# Binding the strand and loop face of a glycine cleavage system H protein

This site asks a binder to cover exposed hydrophobic side chains that lie among carboxylates and backbone carbonyls, without stripping those polar groups of water and leaving them unpaired. The target is the glycine cleavage system H protein of a Chloroflexota bacterium, and the binder is a 65-residue helical minibinder. Every structure and every effect on binding here is computed rather than measured.

Target sequence: MPNNPTDLKYSESHEWVKLDGGEATLGVTAYAVEHLGDMVYAEFPNPGTILNAGDVAGTLESVKAAADLFTPVGGTVIAKNDAVEGDPALLNRDPYGAWLLKLTLSDPSQLDKLMDAVTYDAYEASQ

Starting binder: DEALRFYEQILRVIFLFAEEIREVAEEAERRGASRREIERAVEEVKRREARILRKLFRKLERMMQ

The two are predicted to dock like this:
Amino acid sequence: MPNNPTDLKYSESHEWVKLDGGEATLGVTAYAVEHLGDMVYAEFPNPGTILNAGDVAGTLESVKAAADLFTPVGGTVIAKNDAVEGDPALLNRDPYGAWLLKLTLSDPSQLDKLMDAVTYDAYEASQ
Amino acid sequence: DEALRFYEQILRVIFLFAEEIREVAEEAERRGASRREIERAVEEVKRREARILRKLFRKLERMMQ
Repeated sequence: MPNNPTDLKYSESHEWVKLDGGEATLGVTAYAVEHLGDMVYAEFPNPGTILNAGDVAGTLESVKAAADLFTPVGGTVIAKNDAVEGDPALLNRDPYGAWLLKLTLSDPSQLDKLMDAVTYDAYEASQ
Repeated sequence: DEALRFYEQILRVIFLFAEEIREVAEEAERRGASRREIERAVEEVKRREARILRKLFRKLERMMQ
């Protein structure tokens, strides 16, 4: 049975969010990576980009499919992970270590809409 | 060298894309698709793969500037 990290929050589109003070780190779940397959391309917005909750926050492409990365929370991009852009296969090896973006949060209450790990485990199993 | 490492990733992608073309053709054949249907499925995959490779080579070019 999959066991997603308990210190993260999860979206219905399979992004994870880690809160650290007023900053959020964004990635995609192991479930998302497994369903995409071998990752071949990734592109993320540069620091300074302003995003709203629900905005497209990047592009991921695998051998089999493409997916938009959506940000579940609004904020300003403070970092993108150049290591993932240079080697997207990092997502296949360690989706929870292969963070994609770091944002300052404009509205921390937006995290209230996200699932905890227990809820996301059940959601993932229903998919 | 950052550009060299990225070029090596492009080579890995080319290998994975060749494998995907083979898989798509084999799956279509197992499904009973006609030769023309198999050719169309493969052509569609090749177009997508070419688009991705063009993006990767543009990134490599920017790294070498």

The target presents Val40, Tyr41 and Glu61 on strands, Asp38 and Val63 in loops, and a stretch from Glu85 to Pro88. Binder positions 6 to 20 lie on helix 1, and 48 to 59 on helix 2. Each trial mutates the template, the best design so far, which is initially the starting binder.

## The Val63 loop and the Tyr41 strand

Trial 1 is E20K+R48M. Binder Glu20 packs on target Val63, while binder Arg48 forms a salt bridge with target Glu61 and hydrogen-bonds to the backbone of Ser62, Val63 and Ala65. The variant is predicted to underperform the template. Lys20 keeps its packing and Met48 lies against target Val63 and Lys64, but methionine cannot donate hydrogen bonds, a likely cost.

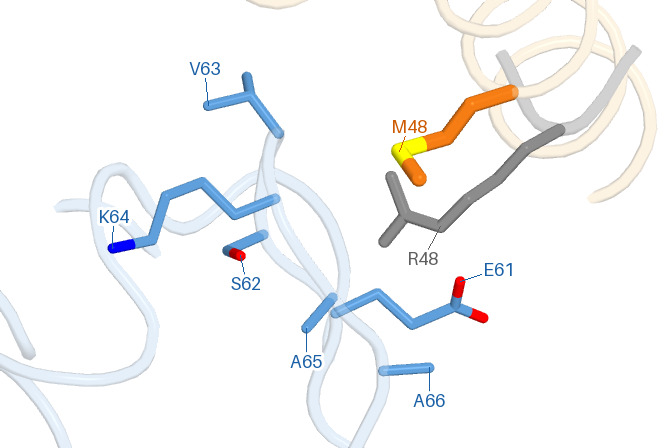
R48M beside target Glu61 to Ala66, with the old side chain gray, the new one orange and target residues blue. In every panel, a dashed line is a polar contact in that particular model; only those that persist from model to model count as bonds in the text.

Trial 2, E20A+R48A, trims the same loop-facing binder residues to methyl groups. The predicted advantage goes to the template by a wide margin. Binder Ala20 only grazes target Val63 and Ala48 makes no lasting contact, so both are probably too short.

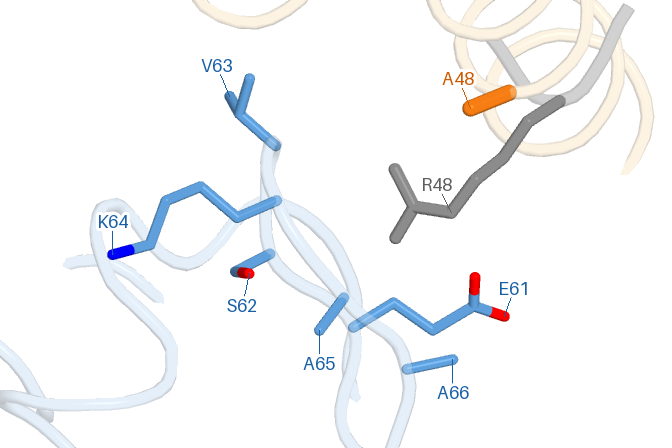
R48A beside target Glu61 to Ala66.

In trial 3, L16S+K59F, binder Leu16 starts against target Asp38 and Val63, and binder Lys59 packs on target Tyr41 and hydrogen-bonds to the Ala42 backbone. Modelled binding is far weaker than the template's. No reliable pose emerges, so the loss of hydrophobic bulk and a donor is only a plausible cause.

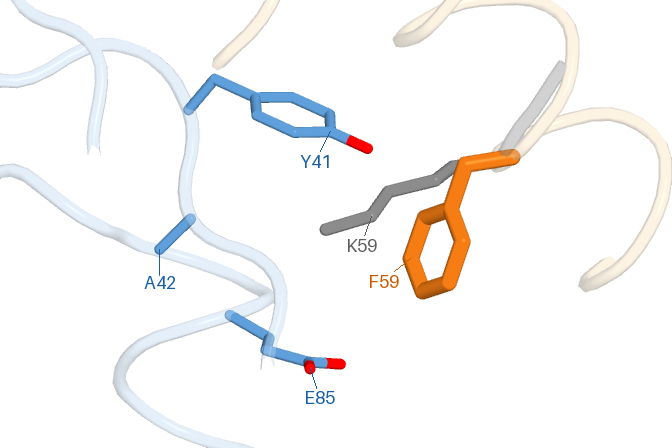
K59F laid onto the template's pose, near target Tyr41, Ala42 and Glu85.

Trial 4 is F17H+K55E. Binder Phe17 covers target Val40, and binder Lys55 rests on target Tyr41 while pairing with Glu61. The variant should bind much less tightly than the template. His17 shifts to target Val63, and Glu55 stays on Tyr41 but sits near target Glu43, apparently trading attraction for repulsion.

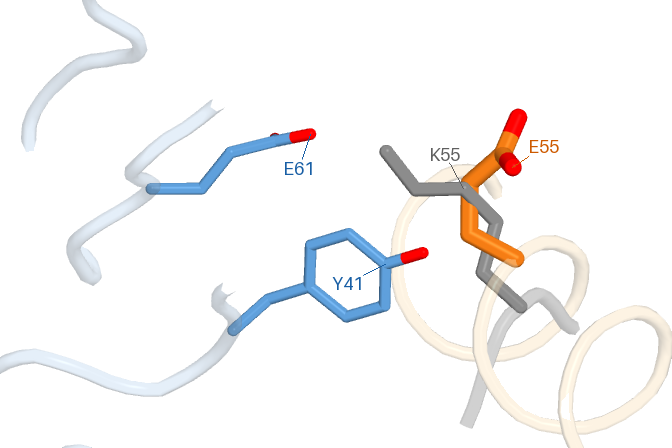
K55E with target Tyr41 and Glu61.

## The Gly86 edge and the polar contacts

Trial 5, F6D+Q9Y, replaces binder Phe6, which lies on target Gly86, and binder Gln9, which touches target Asp87. The predicted grip is far looser than before. Tyr9 reaches the target's Val40 backbone and Pro88, but Asp6 finds no stable partner. A carboxylate probably suits this acidic edge poorly.

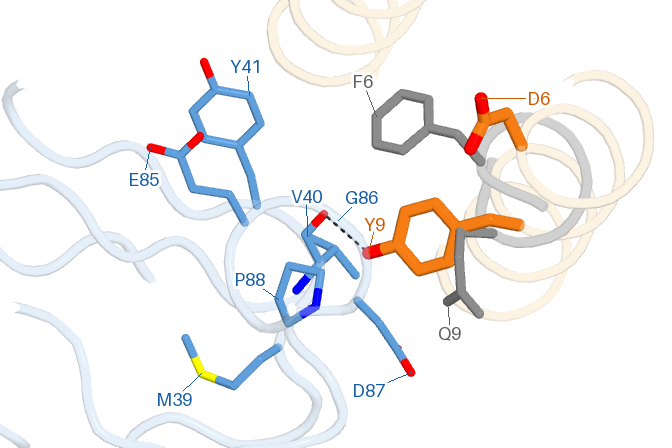
Q9Y and F6D near target Met39 to Tyr41 and Glu85 to Pro88.

Trial 6, R12L+R48N, replaces binder Arg12, a donor to the target's Met39 backbone, and Arg48, which engages target Glu61 and the adjoining loop. The pair is predicted to be strongly detrimental. Neither replacement holds a contact. Leucine has no side-chain donor, and asparagine's amide presumably falls short of the loop.

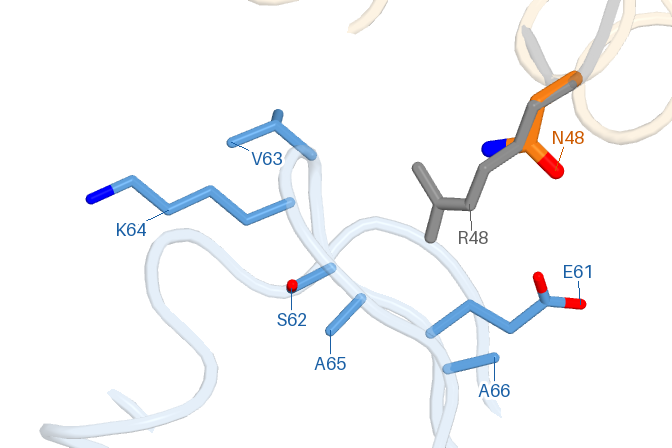
R48N beside target Glu61 to Ala66.

In trial 7, K55Y+K59W, aromatics replace the binder lysines that rest on target Tyr41 and bond to Glu61 and Ala42 respectively. The variant is expected to fall far below the template. It has no dependable pose; added bulk and lost positive charge could each be responsible.

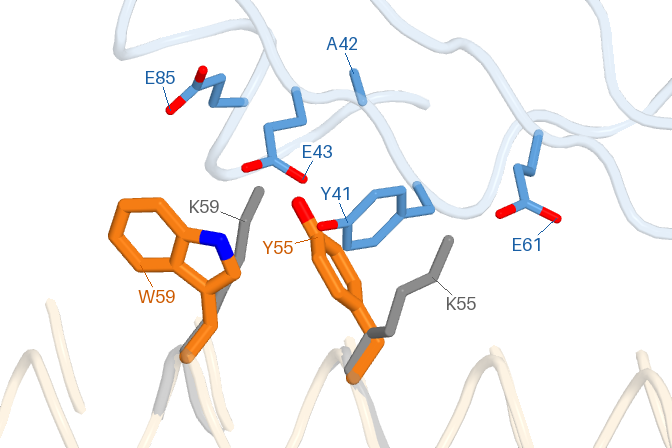
K55Y and K59W laid onto the template's pose, near target Tyr41 to Glu43, Glu61 and Glu85.

Trial 8 is I52M+K55Q. Binder Ile52 packs on target Val40 and Glu61, and binder Lys55 contacts target Tyr41 and Glu61. The prediction heavily favors the template. Both replacements keep their packing, but target Glu61 loses its salt bridges to binder positions 55 and 48, suggesting that packing cannot replace charge pairing here.

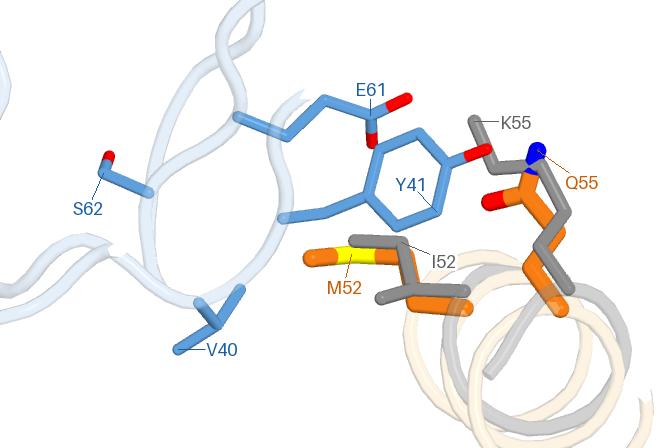
I52M and K55Q with target Val40, Tyr41, Glu61 and Ser62.

## The Val40 patch and its borders

Trial 9, L16M+F17H, changes binder Leu16, on target Asp38 and Val63, and binder Phe17, on target Val40. Predicted binding is weaker than the template's. Met16 moves toward Val40 and His17 toward Val63, while binder Val13 leaves Val40. The more polar ring may cover this patch less well.

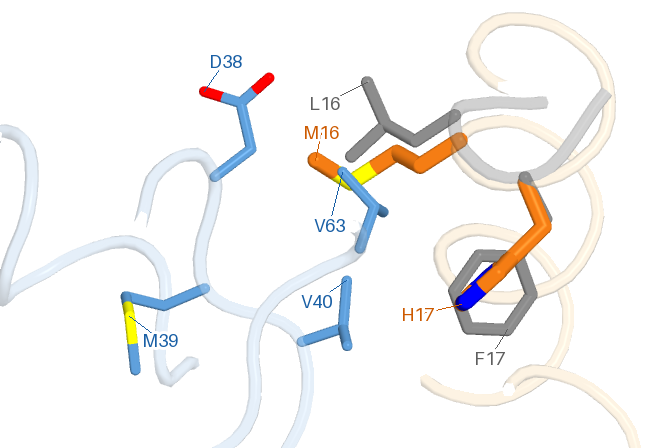
L16M and F17H with target Asp38 to Val40 and Val63.

Trial 10, F6I+E20G, alters the binder residues touching target Gly86 and Val63 respectively. The variant should bind far less tightly. Binder Ile6 has no settled contact, Gly20 scarcely reaches Val63, and binder Phe17 leaves target Val40. Glycine may also weaken the helix.

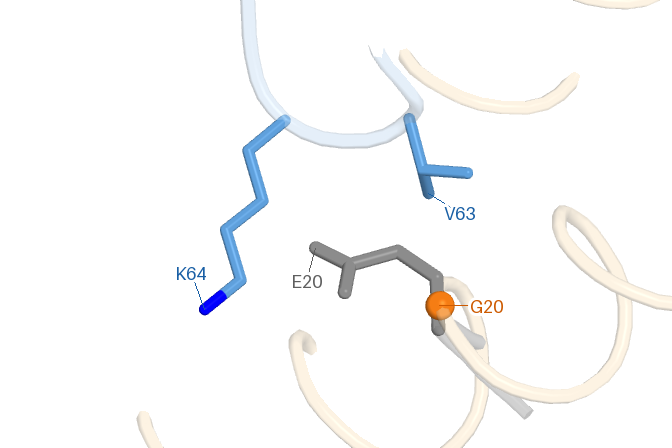
E20G near target Val63 and Lys64.

Trial 11 is V13Y+K55L. Binder Val13 packs on target Val40, and binder Lys55 contacts target Tyr41 and Glu61. The modelled grip is much looser than before. The pose is uncertain, but tyrosine may crowd a space that valine fits, and leucine cannot form the salt bridge.

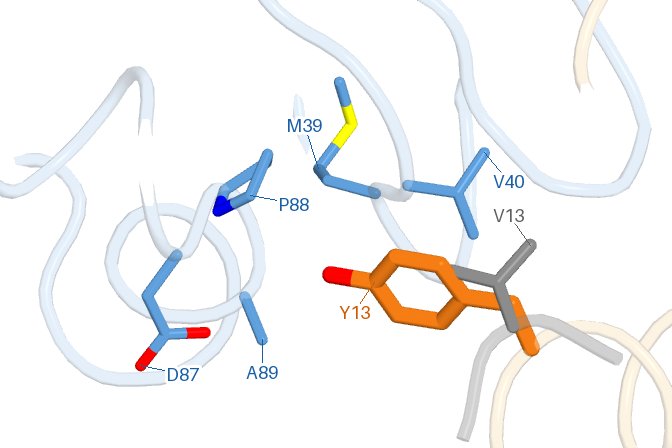
V13Y near target Met39, Val40 and Asp87 to Ala89.

Trial 12, F17H+K59F, changes binder Phe17, over target Val40, and binder Lys59, at target Tyr41 and Ala42. The combination is predicted to be highly detrimental. His17 again turns to target Val63, and Phe59 makes no lasting contact. An aromatic partner for Tyr41 seems no substitute for a flexible donor.

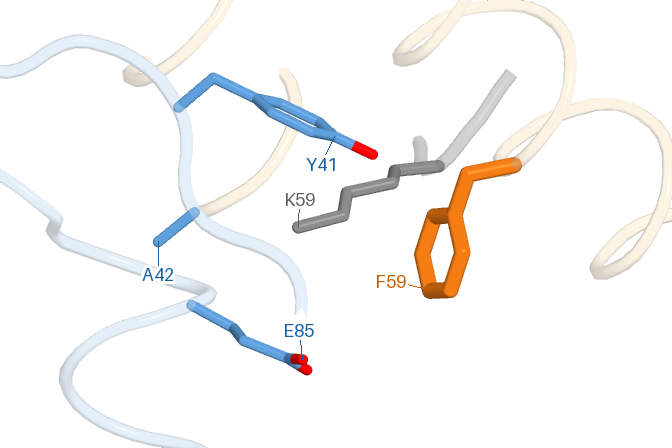
K59F near target Tyr41, Ala42 and Glu85.

## The backbone around Ser62 and Ala42

Trial 13 is V13S+R48H. Binder Val13 sits on target Val40, and binder Arg48 bonds to target Glu61 and the loop backbone. The variant is predicted to perform about like the template, which is retained. Ser13 still touches Val40, and His48 hydrogen-bonds to target Glu61 and the Ser62 and Val63 backbone while packing on Val63. Histidine appears able to take over much of arginine's role.

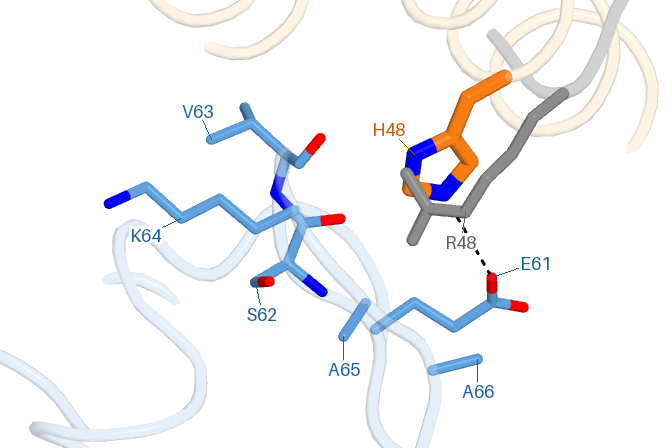
R48H beside target Glu61 to Ala66.

Trial 14, F6M+K59I, replaces binder Phe6, on target Gly86, and binder Lys59, at target Tyr41 and Ala42. The computed advantage lies with the template. Met6 merely brushes target Glu85 and Gly86, and Ile59 hardly reaches Tyr41. Hydrophobicity alone seems insufficient without the original shape or donor.

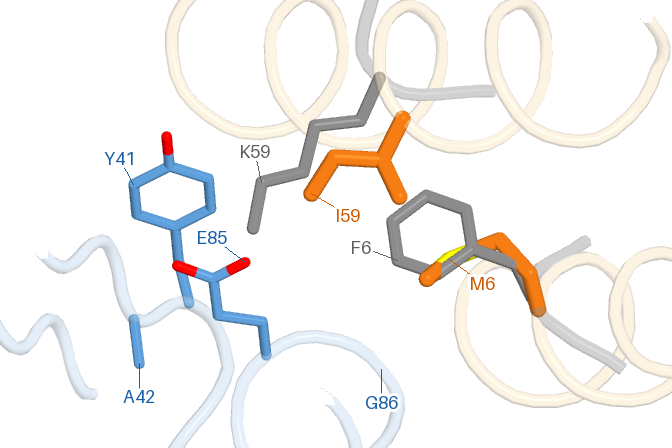
K59I and F6M near target Tyr41, Ala42, Glu85 and Gly86.

In trial 15, L16I+L56P, binder Leu16 starts against target Asp38 and Val63, and binder Leu56 against target Tyr41. Predicted binding is far weaker than the template's. No credible pose results. Proline probably disrupts helix 2, so little can be learned about isoleucine.

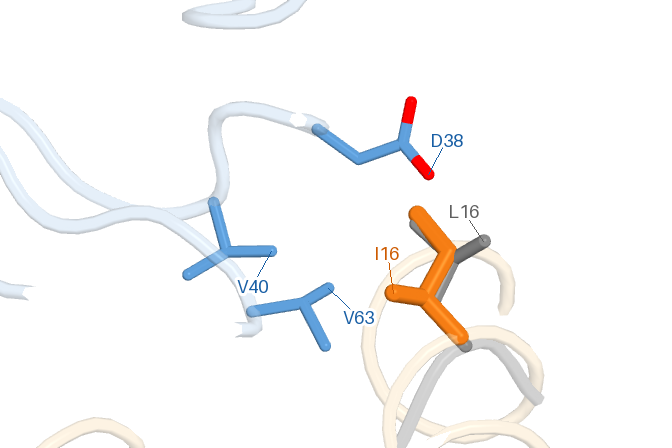
L16I laid onto the template's pose, near target Asp38, Val40 and Val63.

Trial 16, R48H+K59R, changes the binder's donors to the target's Ser62 region and Ala42 backbone. The variant should bind more tightly, and it becomes the template. His48 bonds to the target's Ser62 backbone and packs on Val63. Arg59 packs on and hydrogen-bonds to target Tyr41, and bonds to the backbone of Ala42 and Glu85. Its broad guanidinium group plausibly helps, though neither mutation is tested alone.

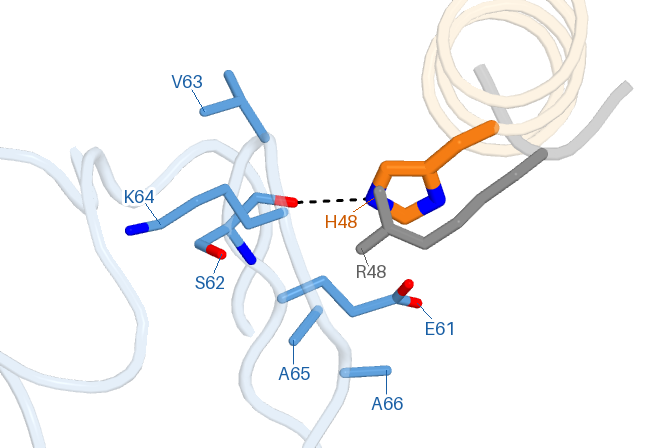
R48H with target Glu61 to Ala66.

## Glu61 and the flanks of the site

Trial 17 adds R51H+K55Q to this template. Binder Arg51, originally paired with target Glu61, now has no stable contact, while binder Lys55 still touches target Tyr41 and pairs with Glu61. The predicted grip is looser than before. His51 only skims Glu61 and Gln55 keeps just the Tyr41 packing, pointing to the lost salt bridge.

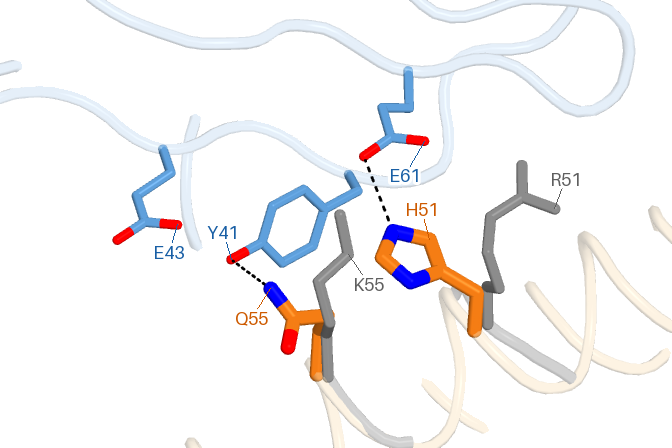
K55Q and R51H with target Tyr41, Glu43 and Glu61.

Trial 18 is E20K+I52L. Binder Glu20 now touches target Val63 and Lys64, and binder Ile52 touches target Val40, Tyr41 and Glu61. The pair is predicted to be detrimental. Lys20 loses Lys64, Leu52 loses Glu61, and binder His48 gives up its bond to target Ser62. Altered side-chain shape may shift the helices.

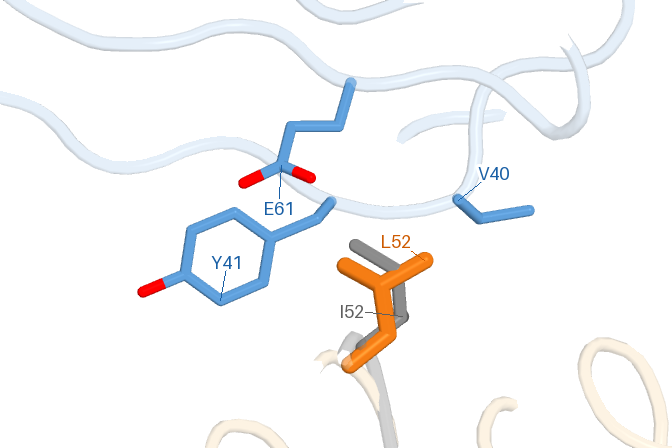
I52L with target Val40, Tyr41 and Glu61.

Trial 19, Q9T+E20R, replaces binder Gln9, on target Asp87, and binder Glu20, on target Val63 and Lys64. The variant is predicted to outperform the template and replaces it. Thr9 hydrogen-bonds to the target's Gly86 backbone, Arg20 keeps the loop packing, and binder Arg12 pairs with target Asp87. Better pairing along that edge may contribute, but the credit cannot be divided. Positive charge at position 20 is no sufficient explanation, since both Lys20 variants are predicted to lose ground.

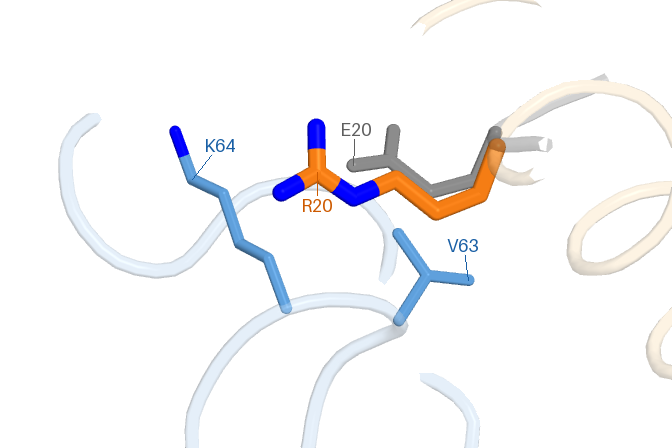
E20R with target Val63 and Lys64.

## What the target asks of a binder

The best design carries Q9T+E20R+R48H+K59R. It is predicted to bind better than the starting binder, and its modelled interface is confident.

Final binder: DEALRFYETILRVIFLFAERIREVAEEAERRGASRREIERAVEEVKRHEARILRKLFRRLERMMQ

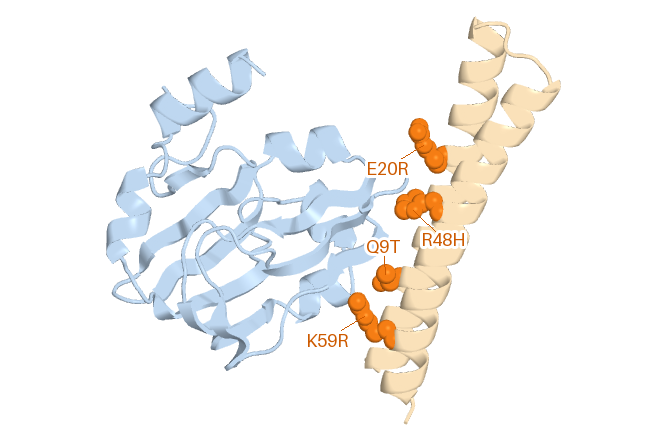
The final complex, with the target pale blue, the binder pale orange and side chains that differ from the start as orange spheres.

Because all mutations come in pairs, these preferences are inferences. The predictions favor a hydrophobic center, with binder Phe17 and Ile52 over target Val40, Leu56 on target Tyr41, and Leu16 beside target Asp38. Binder position 13 suits a small residue such as valine, and the flat ring of binder Phe6 suits target Gly86.

Around that center, they favor donors that can reach their partners. Binder Lys55 pairs with target Glu61, and Arg59 links target Tyr41 to the nearby backbone. Histidine or arginine at binder position 48 engages the target's Ser62 backbone. Binder Thr9 and Arg12 serve target Gly86 and Asp87, while Arg20 has the length to lie along target Val63 and Lys64. Binder Glu19 remains near the like-charged target Asp38, and no trial mutates it.

The predictions argue against removing the positive charge at binder positions 55 or 59, shortening 20 or 48 until they lose contact, or putting histidine at 17. They also disfavor tyrosine at 13, carboxylates at 6 or 55, and proline or glycine within the contacting helices.